Tuning a nanobody against a Diabrotica saposin B-type protein

An aspartate at the end of a helix, beside a patch of leucines, isoleucines and valines, marks the site explored here on a saposin B-type domain-containing protein from Diabrotica. Everything said about binding, structures and outcomes alike, is computed rather than measured.

Target sequence: MGLTVFAKRTTEPEPTDEPEPEPEFDCDNCIIFTTVFKDLVEDGIPLDEIERKADTLCAVLPDYSIEYCEHNLLPKVDIIYDQLQDHTPEEVCENLELC

Starting nanobody: EVQLVESGGGLVQPGGSLRLSCAASGFSSFGASTIHWVRRAPGKGEELVARIFPLAGTTYYADSVKGRFTISADISKNTAYLQMNSLRVEDTAVYYCARGHFIFAEDPDTGDLHHWGQGTLVTVSS

Here is the predicted structure of the unmutated complex.
């Protein structure tokens, strides 16, 4: 009964009432993406310049989430840009139903 | 508001060492930033000395400083560092810390460095 019994201590998070996002792209990944995007917006980088570099926006994310980002977030960069003018990254991710 | 604060400059003899720090605040994506050390010697233009992309850990160095200078970052402290070893008189300059966005890393002429520190003077002299 050595230290191994005592060392395993977990506090499991309570289940949420809402569906979890799929494991490969979740709320945390969306927040990372939109936070980097918000920095561009706050610095006054115009949408057309962001669109020219859009392929690199997903590179901030872990490898497993890049395909989702390229197929689902990059087509919406103009919408995300507009929302980030007056919404937080978390609010935008809620609107995208990823949070 | 975004702030970059350099420190660690001073007077040092040739062959000596200094460590510059760049403390960043006011933004939440330090790891996705590119952090640049740019120097300006008297009567000369700006020279990119080193650049780091902290999230990936990738670095760039000017040929004039390779093997002598090391850039690093501590994401948990929002701080980048420039370790300068084997200093030469020609390294005398004001050293600026500047922040860019990683999406412009491949195209530095189109990526504006929107946030600059005030600079720290490094003087290498006998």
């Amino acid at each position: 009964m050595g230290l191994t019994v005592f060392a395993k201590r977990t506090t499991e998070p309570e289940p949420t009432d809402e569906p979890e996002p799929e494991p490969e792209f979740d709320c945390d990944n969306c927040i990372i993406f939109t936070t980097v995007f918000k920095d561009l917006v706050e610095d006054g980088i115009p949408l057309d310049e962001i669109e020219r570099k859009a392929d690199t926006l997903c590179a901030v994310l872990p490898d497993y989430s890049i395909e989702y980002c390229e197929h689902n977030l990059l087509p919406k960069v103009d919408i995300i840009y507009d929302q980030l003018q007056d919404h937080t990254p978390e609010e935008v991710c809620e609107n995208l139903e990823l949070c | 508001e975004v702030q970059l604060v350099e420190s660690g400059g001073g007077l040092v003899q040739p062959g000596g060492s200094l460590r510059l720090s760049c403390a960043a605040s006011g933004f939440s994506s330090f790891g996705a930033s590119t952090i640049h050390w740019v120097r300006r010697a008297p009567g000369k233009g700006e020279e990119l000395v080193a650049r780091i992309f902290p999230l990936a850990g990738t670095t760039y160095y000017a040929d004039s400083v390779k093997g002598r200078f090391t850039i690093s970052a501590d994401i948990s402290k929002n701080t980048a560092y420039l370790q300068m070893n084997s200093l030469r008189v020609e390294d005398t300059a004001v050293y600026y810390c500047a922040r860019g966005h990683f999406i412009f890393a491949e195209d530095p002429d189109t990526g504006d460095l929107h946030h600059w520190g005030q600079g720290t003077l490094v003087t290498v002299s006998s």

Each step makes one or more substitutions in the best design so far. Numbering runs sequentially along each chain and follows no antibody scheme.

Step 1. The starting binder has no reliable pose on the target, so the contacts of its CDR3 residues His101, His114 and His115 are unknown. Would H101T/H114K/H115T count as an affinity-maturing change?

Prediction: No, it erodes affinity. Trading these rings for two small polar side chains and a lysine leaves the pose unresolved, and no single substitution can be blamed. The starting design stays.

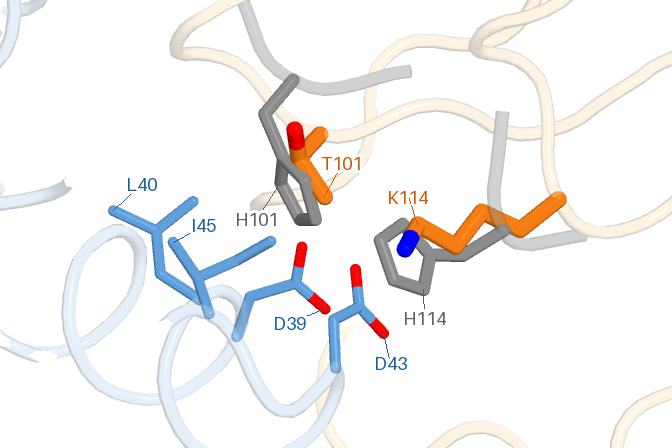
H101T/H114K is shown with old side chains in gray, new ones in orange, and target Asp39, Leu40, Asp43 and Ile45 in blue. Only one of the repeated predictions is pictured each time, with dashes for its possible hydrogen bonds; the description keeps to bonds found in a majority of the models.

Step 2. The binder's Leu55, in CDR2, also has no known partners. If the best design so far acquires L55F, which way does binding move?

Prediction: Probably nowhere; it stays flat. The larger, aromatic side chain does not settle the binder into a pose, and leucine remains.

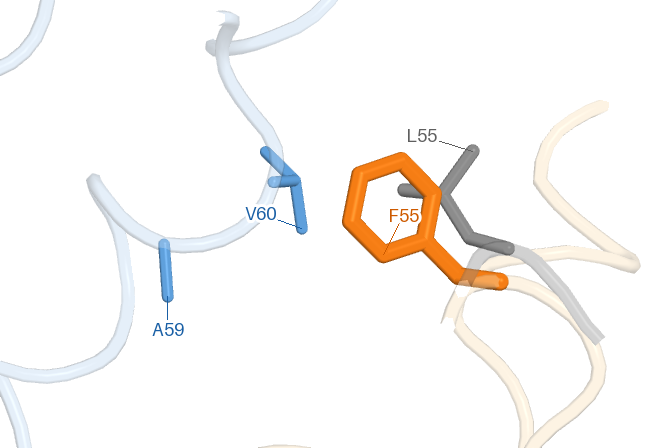
L55F is shown beside target Ala59 and Val60.

Step 3. The binder's Ile103 lies in CDR3, its contacts undetermined. Could I103T strengthen the binder's hold on the target?

Prediction: No, it likely reduces binding. Threonine is smaller and more polar, so lost hydrophobic surface is a plausible cause, though there is no dependable pose to confirm it. Isoleucine stays.

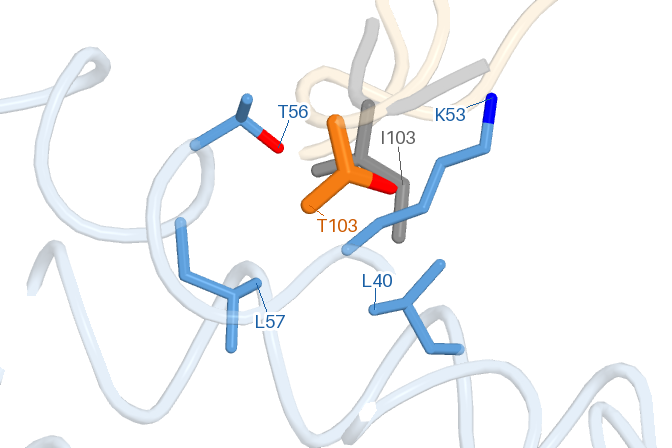
I103T is shown with target Leu40, Lys53, Thr56 and Leu57.

Step 4. The binder's His101 and His114 still have no assignable contacts. How does H101Y/H114I rate as a change to binding?

Prediction: Neutral, most likely. The pose remains uncertain. The two substitutions may each do little or may cancel out, and the pair is not kept.

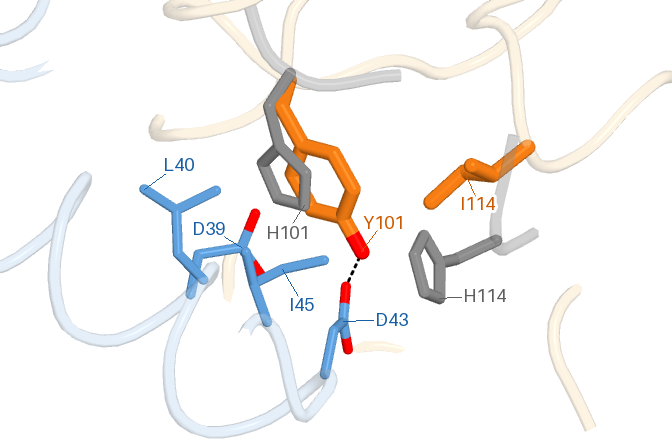
H101Y/H114I is shown near target Asp39, Leu40, Asp43 and Ile45.

Step 5. H101M replaces only the binder's His101, still without known partners, with a flexible, nonpolar side chain. True or false: the variant binds less well than the best design so far?

Prediction: True, it binds less well. No trustworthy pose emerges. The position may prefer a ring or a hydrogen-bonding group, both of which histidine offers, and methionine is dropped.

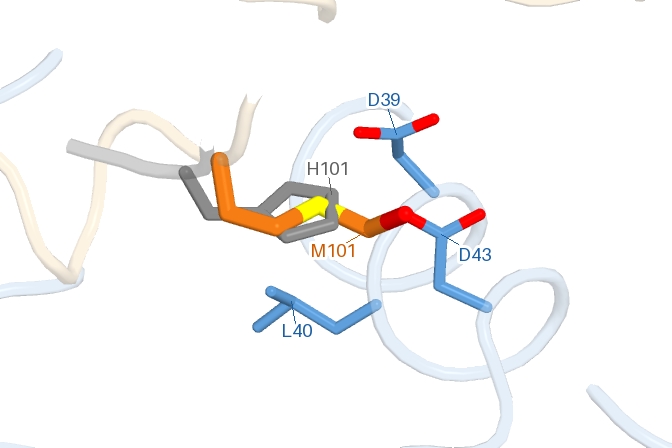
H101M is shown near target Asp39, Leu40 and Asp43.

Step 6. The binder's Ala56, in CDR2, has no defined contacts either. Would A56T mature affinity?

Prediction: Yes, it matures affinity. The binder now takes a definite pose, in which its Thr56 just grazes target Val60. So light a touch hardly explains the gain; the branched side chain may instead influence the loop's shape. A56T is carried forward.

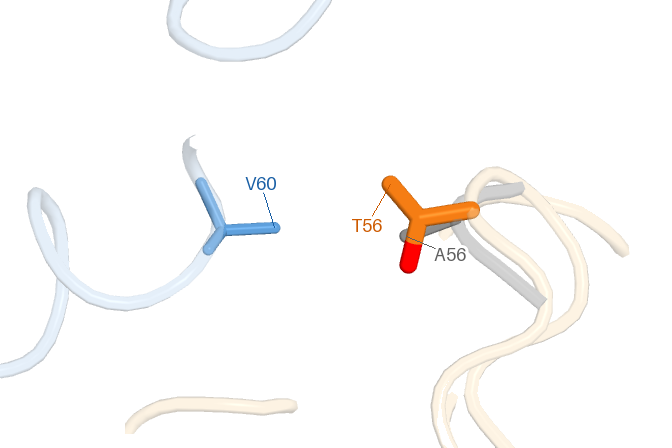
A56T is shown near target Val60, with the earlier design laid onto the variant's pose.

Step 7. The binder's Thr34, in CDR1, makes no consistent contact, while its Leu55 brushes target Val36. If the design acquires T34V/L55F, which way does binding move?

Prediction: Upward, most likely. The new Val34 also lacks a regular partner, but Phe55 rests against target Ile32, Thr35 and Val36. A broad ring plausibly covers this largely nonpolar helix face better than leucine does. L55F was neutral in step 2, so it may need the pose that came with A56T, and T34V may contribute too. Both substitutions are kept.

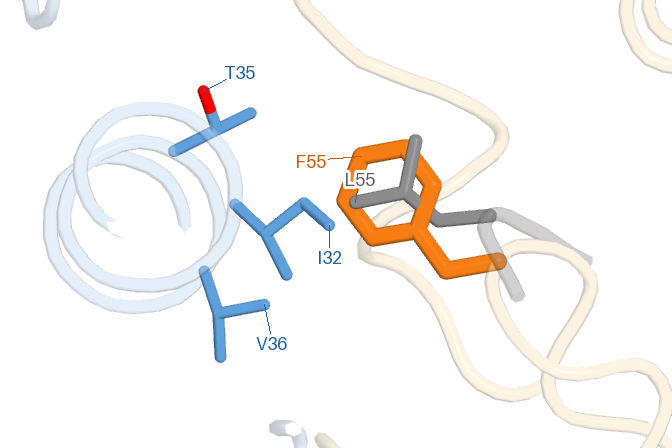
L55F is shown with target Ile32, Thr35 and Val36.

Step 8. The binder's Ser29, in CDR1, lightly touches target Thr35 and Asp39. Could S29N boost binding?

Prediction: No, binding likely stays level. The asparagine sits against target Thr35, while the binder's Phe55 loses touch with target Ile32. Gain and loss may offset each other, and serine remains.

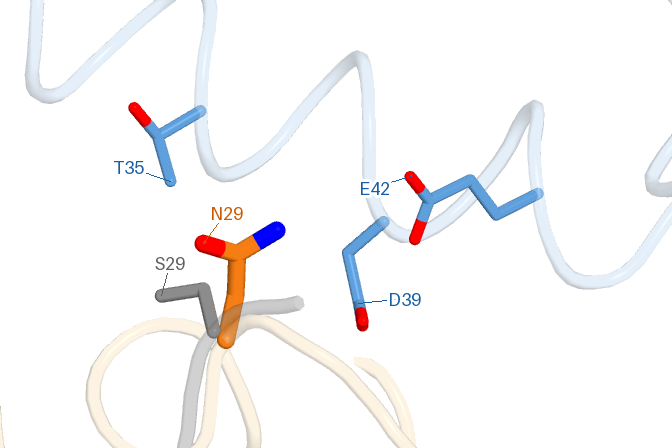
S29N is shown near target Thr35, Asp39 and Glu42.

Step 9. In CDR3, the binder's His101 hydrogen-bonds to target Asp39 and Asp43 and also lies against Leu40 and Ile45. Binder Ile103 meets target Leu40, Lys53, Thr56 and Leu57, and binder Phe104 meets target Ile45, Glu49 and Lys53. How does H101Y/I103T/F104W rate?

Prediction: Very harmful, most likely. The binder can no longer be placed reliably. I103T was unfavorable alone, and it would put a hydroxyl beside the target's leucines, so it is a reasonable suspect. The effects of the larger rings cannot be separated from it, and the set is discarded.

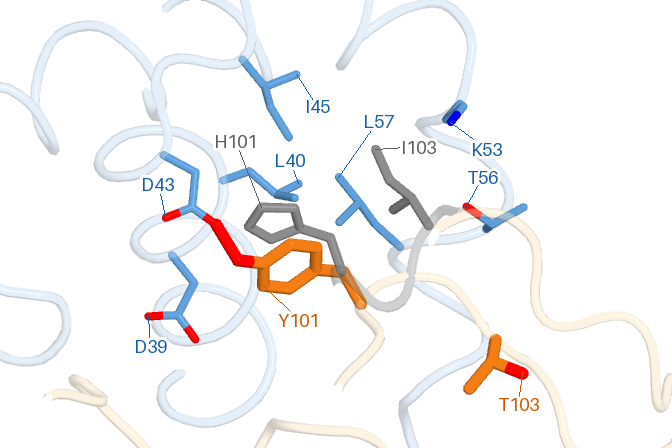
H101Y/I103T is shown with target Asp39, Leu40, Asp43, Ile45, Lys53, Thr56 and Leu57.

Step 10. The binder's Ser29 skims target Thr35 and Asp39, and its CDR3 residues Ala105 and Asp112 have no lasting contacts. True or false: with S29I/A105V/D112P, the binder no longer binds as well as the best design so far?

Prediction: False; it binds better now. None of the new side chains holds the target steadily, but the pose shifts. Binder Ala32 gains a backbone hydrogen bond to target Asp39 and contact with Leu40, and binder Phe55 reaches target Val60. Both leave target Thr35, and binder Ser28 loses its hydrogen bond to target Glu42. The benefit seems indirect, perhaps through loop shape, and cannot be assigned to one substitution. All three are kept.

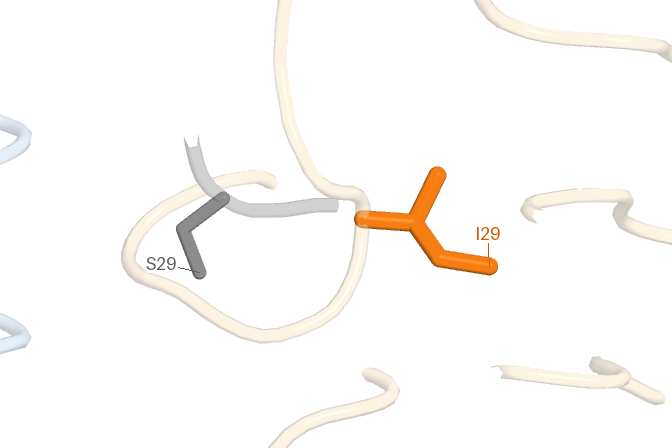
S29I is shown with the earlier design laid onto the variant's pose and no target residue near enough to draw.

Step 11. The binder's His101 now lies against target Leu40 and Asp43 and hydrogen-bonds to the latter. Would H101Y alone be an affinity-maturing change?

Prediction: Yes, it matures affinity. Tyrosine preserves those interactions and also reaches target Ile45. A longer aromatic side chain with a polar tip appears to suit this border between acidic and hydrophobic surface. In steps 4 and 9, the accompanying substitutions or the different backgrounds may have hidden its value. H101Y is carried forward.

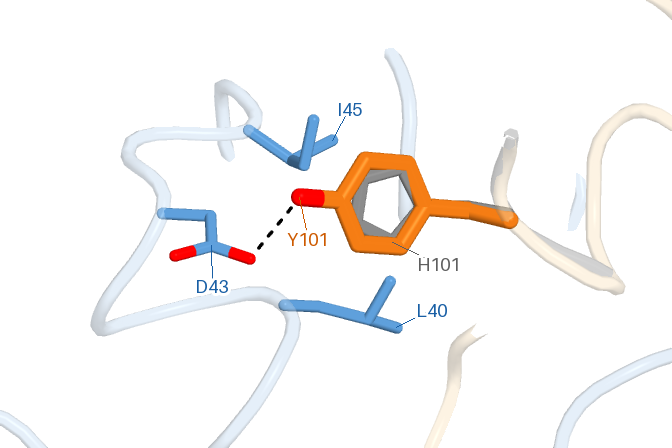
H101Y is shown with target Leu40, Asp43 and Ile45.

Step 12. The binder's Phe55 covers target Ile32, Val36 and Val60. In CDR3, its Arg99 forms a salt bridge with target Asp43, and its Phe102 presses on target Val36, Leu57 and Val60. With F55L/R99K/F102M, which way does binding move?

Prediction: Sharply downward, most likely. Lysine preserves the salt bridge, and binder Ile103 gains a backbone hydrogen bond to target Thr56. However, the leucine touches only target Ile32 and Thr35, and the methionine only Val60. Stripping aromatic cover from the hydrophobic patch is the likely cost, though each substitution's share is unknown. None is kept.

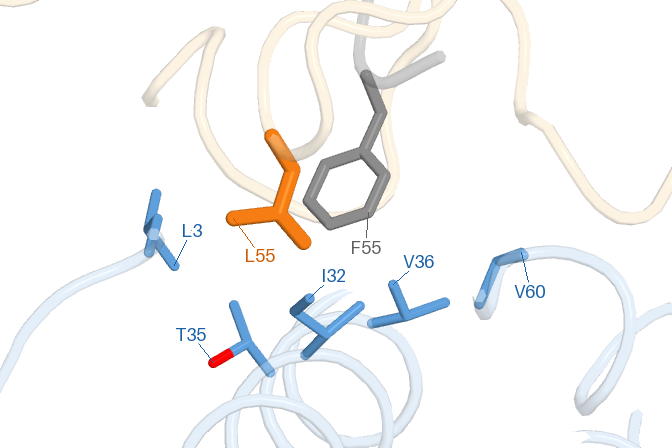
F55L is shown with target Leu3, Ile32, Thr35, Val36 and Val60.

Step 13. The binder's Phe55 again starts against target Ile32, Val36 and Val60. Could F55L by itself boost binding?

Prediction: No, it likely reduces binding. Leucine retains the target valines but misses Ile32, and a new contact between binder Phe102 and target Thr56 does not compensate. The ring's reach seems to matter in this pose, so it stays. The drop is smaller than in step 12, suggesting that R99K, F102M or both added harm there.

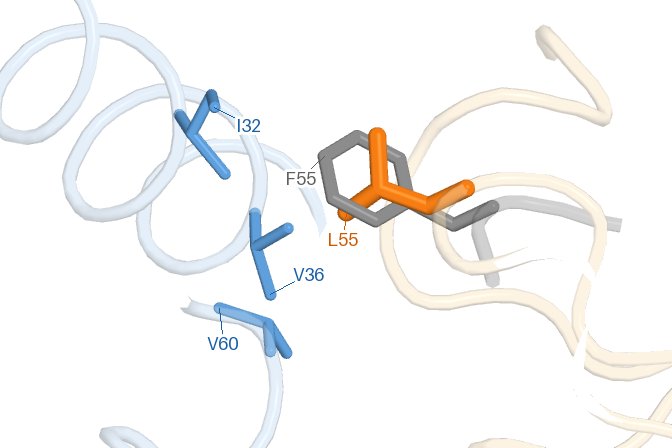
F55L is shown with target Ile32, Val36 and Val60.

Step 14. The binder's Ala32, in CDR1, nestles against target Val36, Asp39 and Leu40, and its backbone hydrogen-bonds to that aspartate. How does A32P rate?

Prediction: Very harmful, most likely. Proline keeps only the contact with target Val36. It has no backbone NH to donate to a carboxylate, and its ring restricts the loop, either of which could explain the loss. Alanine stays.

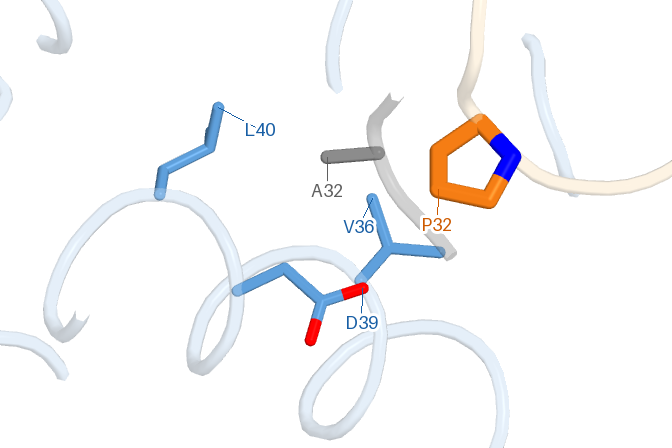
A32P is shown with target Val36, Asp39 and Leu40.

Step 15. The binder's Asp107, in CDR3, has no regular partner on the target. True or false: with D107G, the binder binds less well than the best design so far?

Prediction: False; it binds better now. Glycine has no regular partner either, and binder Glu106 loses its salt bridge to target Lys53, so the contacts do not explain the gain. Glycine may ease a turn, or removing a negative charge may help against this acidic target. D107G is kept.

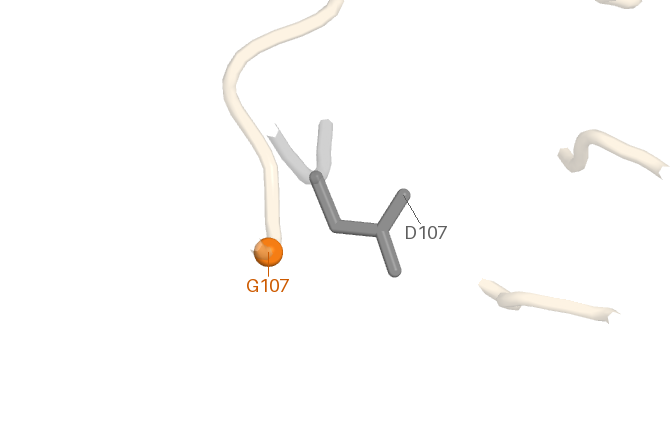
D107G is shown with no target residue near enough to draw.

Step 16. The binder's Gly31, in CDR1, grazes target Val36 and Asp39. Its Tyr101 lies against target Leu40, Asp43 and Ile45, hydrogen-bonding to Asp43, and its Phe104 meets target Ile45, Glu49 and Lys53. With G31S/Y101R/F104L, which way does binding move?

Prediction: Steeply downward, most likely. No dependable pose remains. Arginine might seem a good match for the target's aspartates, but any attraction fails to rescue this combination. Losing two aromatic rings is a plausible cause, although the serine may also interfere. The set is dropped.

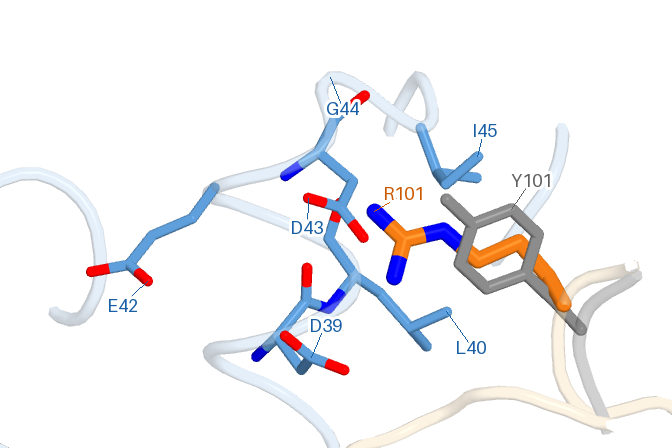
Y101R is shown near target Asp39, Leu40, Glu42, Asp43 and Ile45, with the variant laid onto the earlier design's pose.

Step 17. The binder's Ile103 sits among target Leu40, Ile50, Lys53 and Leu57, with a backbone hydrogen bond to target Thr56. Could I103F boost binding?

Prediction: No, it likely reduces binding greatly. Phenylalanine touches target Leu40, Lys53 and Thr56 but loses Ile50, Leu57 and the hydrogen bond. Binder Phe102 picks up target Thr56, while binder Tyr101 slips off target Ile45. The ring seems too bulky or too flat for the space isoleucine fills, and it is not kept.

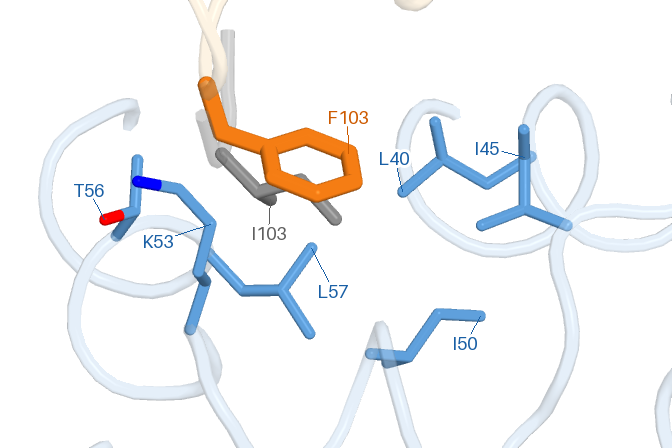
I103F is shown with target Leu40, Ile45, Ile50, Lys53, Thr56 and Leu57.

The best design overall is the one from step 15, carrying S29I/T34V/L55F/A56T/H101Y/A105V/D107G/D112P. It is predicted to bind far better than the start, and its interface is modelled with confidence.

Final sequence: EVQLVESGGGLVQPGGSLRLSCAASGFSIFGASVIHWVRRAPGKGEELVARIFPFTGTTYYADSVKGRFTISADISKNTAYLQMNSLRVEDTAVYYCARGYFIFVEGPDTGPLHHWGQGTLVTVSS

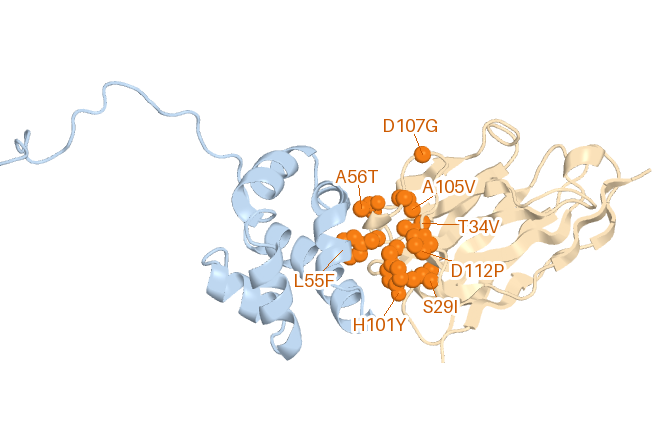
The whole final complex is shown with the target in pale blue, the binder in pale orange, and side chains that differ from the start as orange spheres.

What does this target want from a binder? The predictions favor well-fitted hydrophobic side chains across its helices, chiefly from CDR3. Binder Phe102 covers target Val36, Leu57 and Val60, and binder Phe104 lies along target Ile45, Glu49 and Lys53, though neither was varied alone. Between them, position 103 favors isoleucine over both threonine and phenylalanine. In CDR2, a ring at position 55 spans target Ile32, Val36 and Val60, with binder Phe53 also resting on Val60.

At the acidic edge, the predictions favor hydrogen-bond donors. The backbone of the binder's small Ala32 meets target Asp39. Binder Arg99 and Tyr101 both engage target Asp43, and the tyrosine joins binder His114 against target Ile45. Loop substitutions with little or no direct contact can also improve modelled binding. The predictions argue against proline at binder position 32, leucine at 55 in this pose, methionine at 101, threonine or phenylalanine at 103, and combinations that remove several aromatic rings from the interface.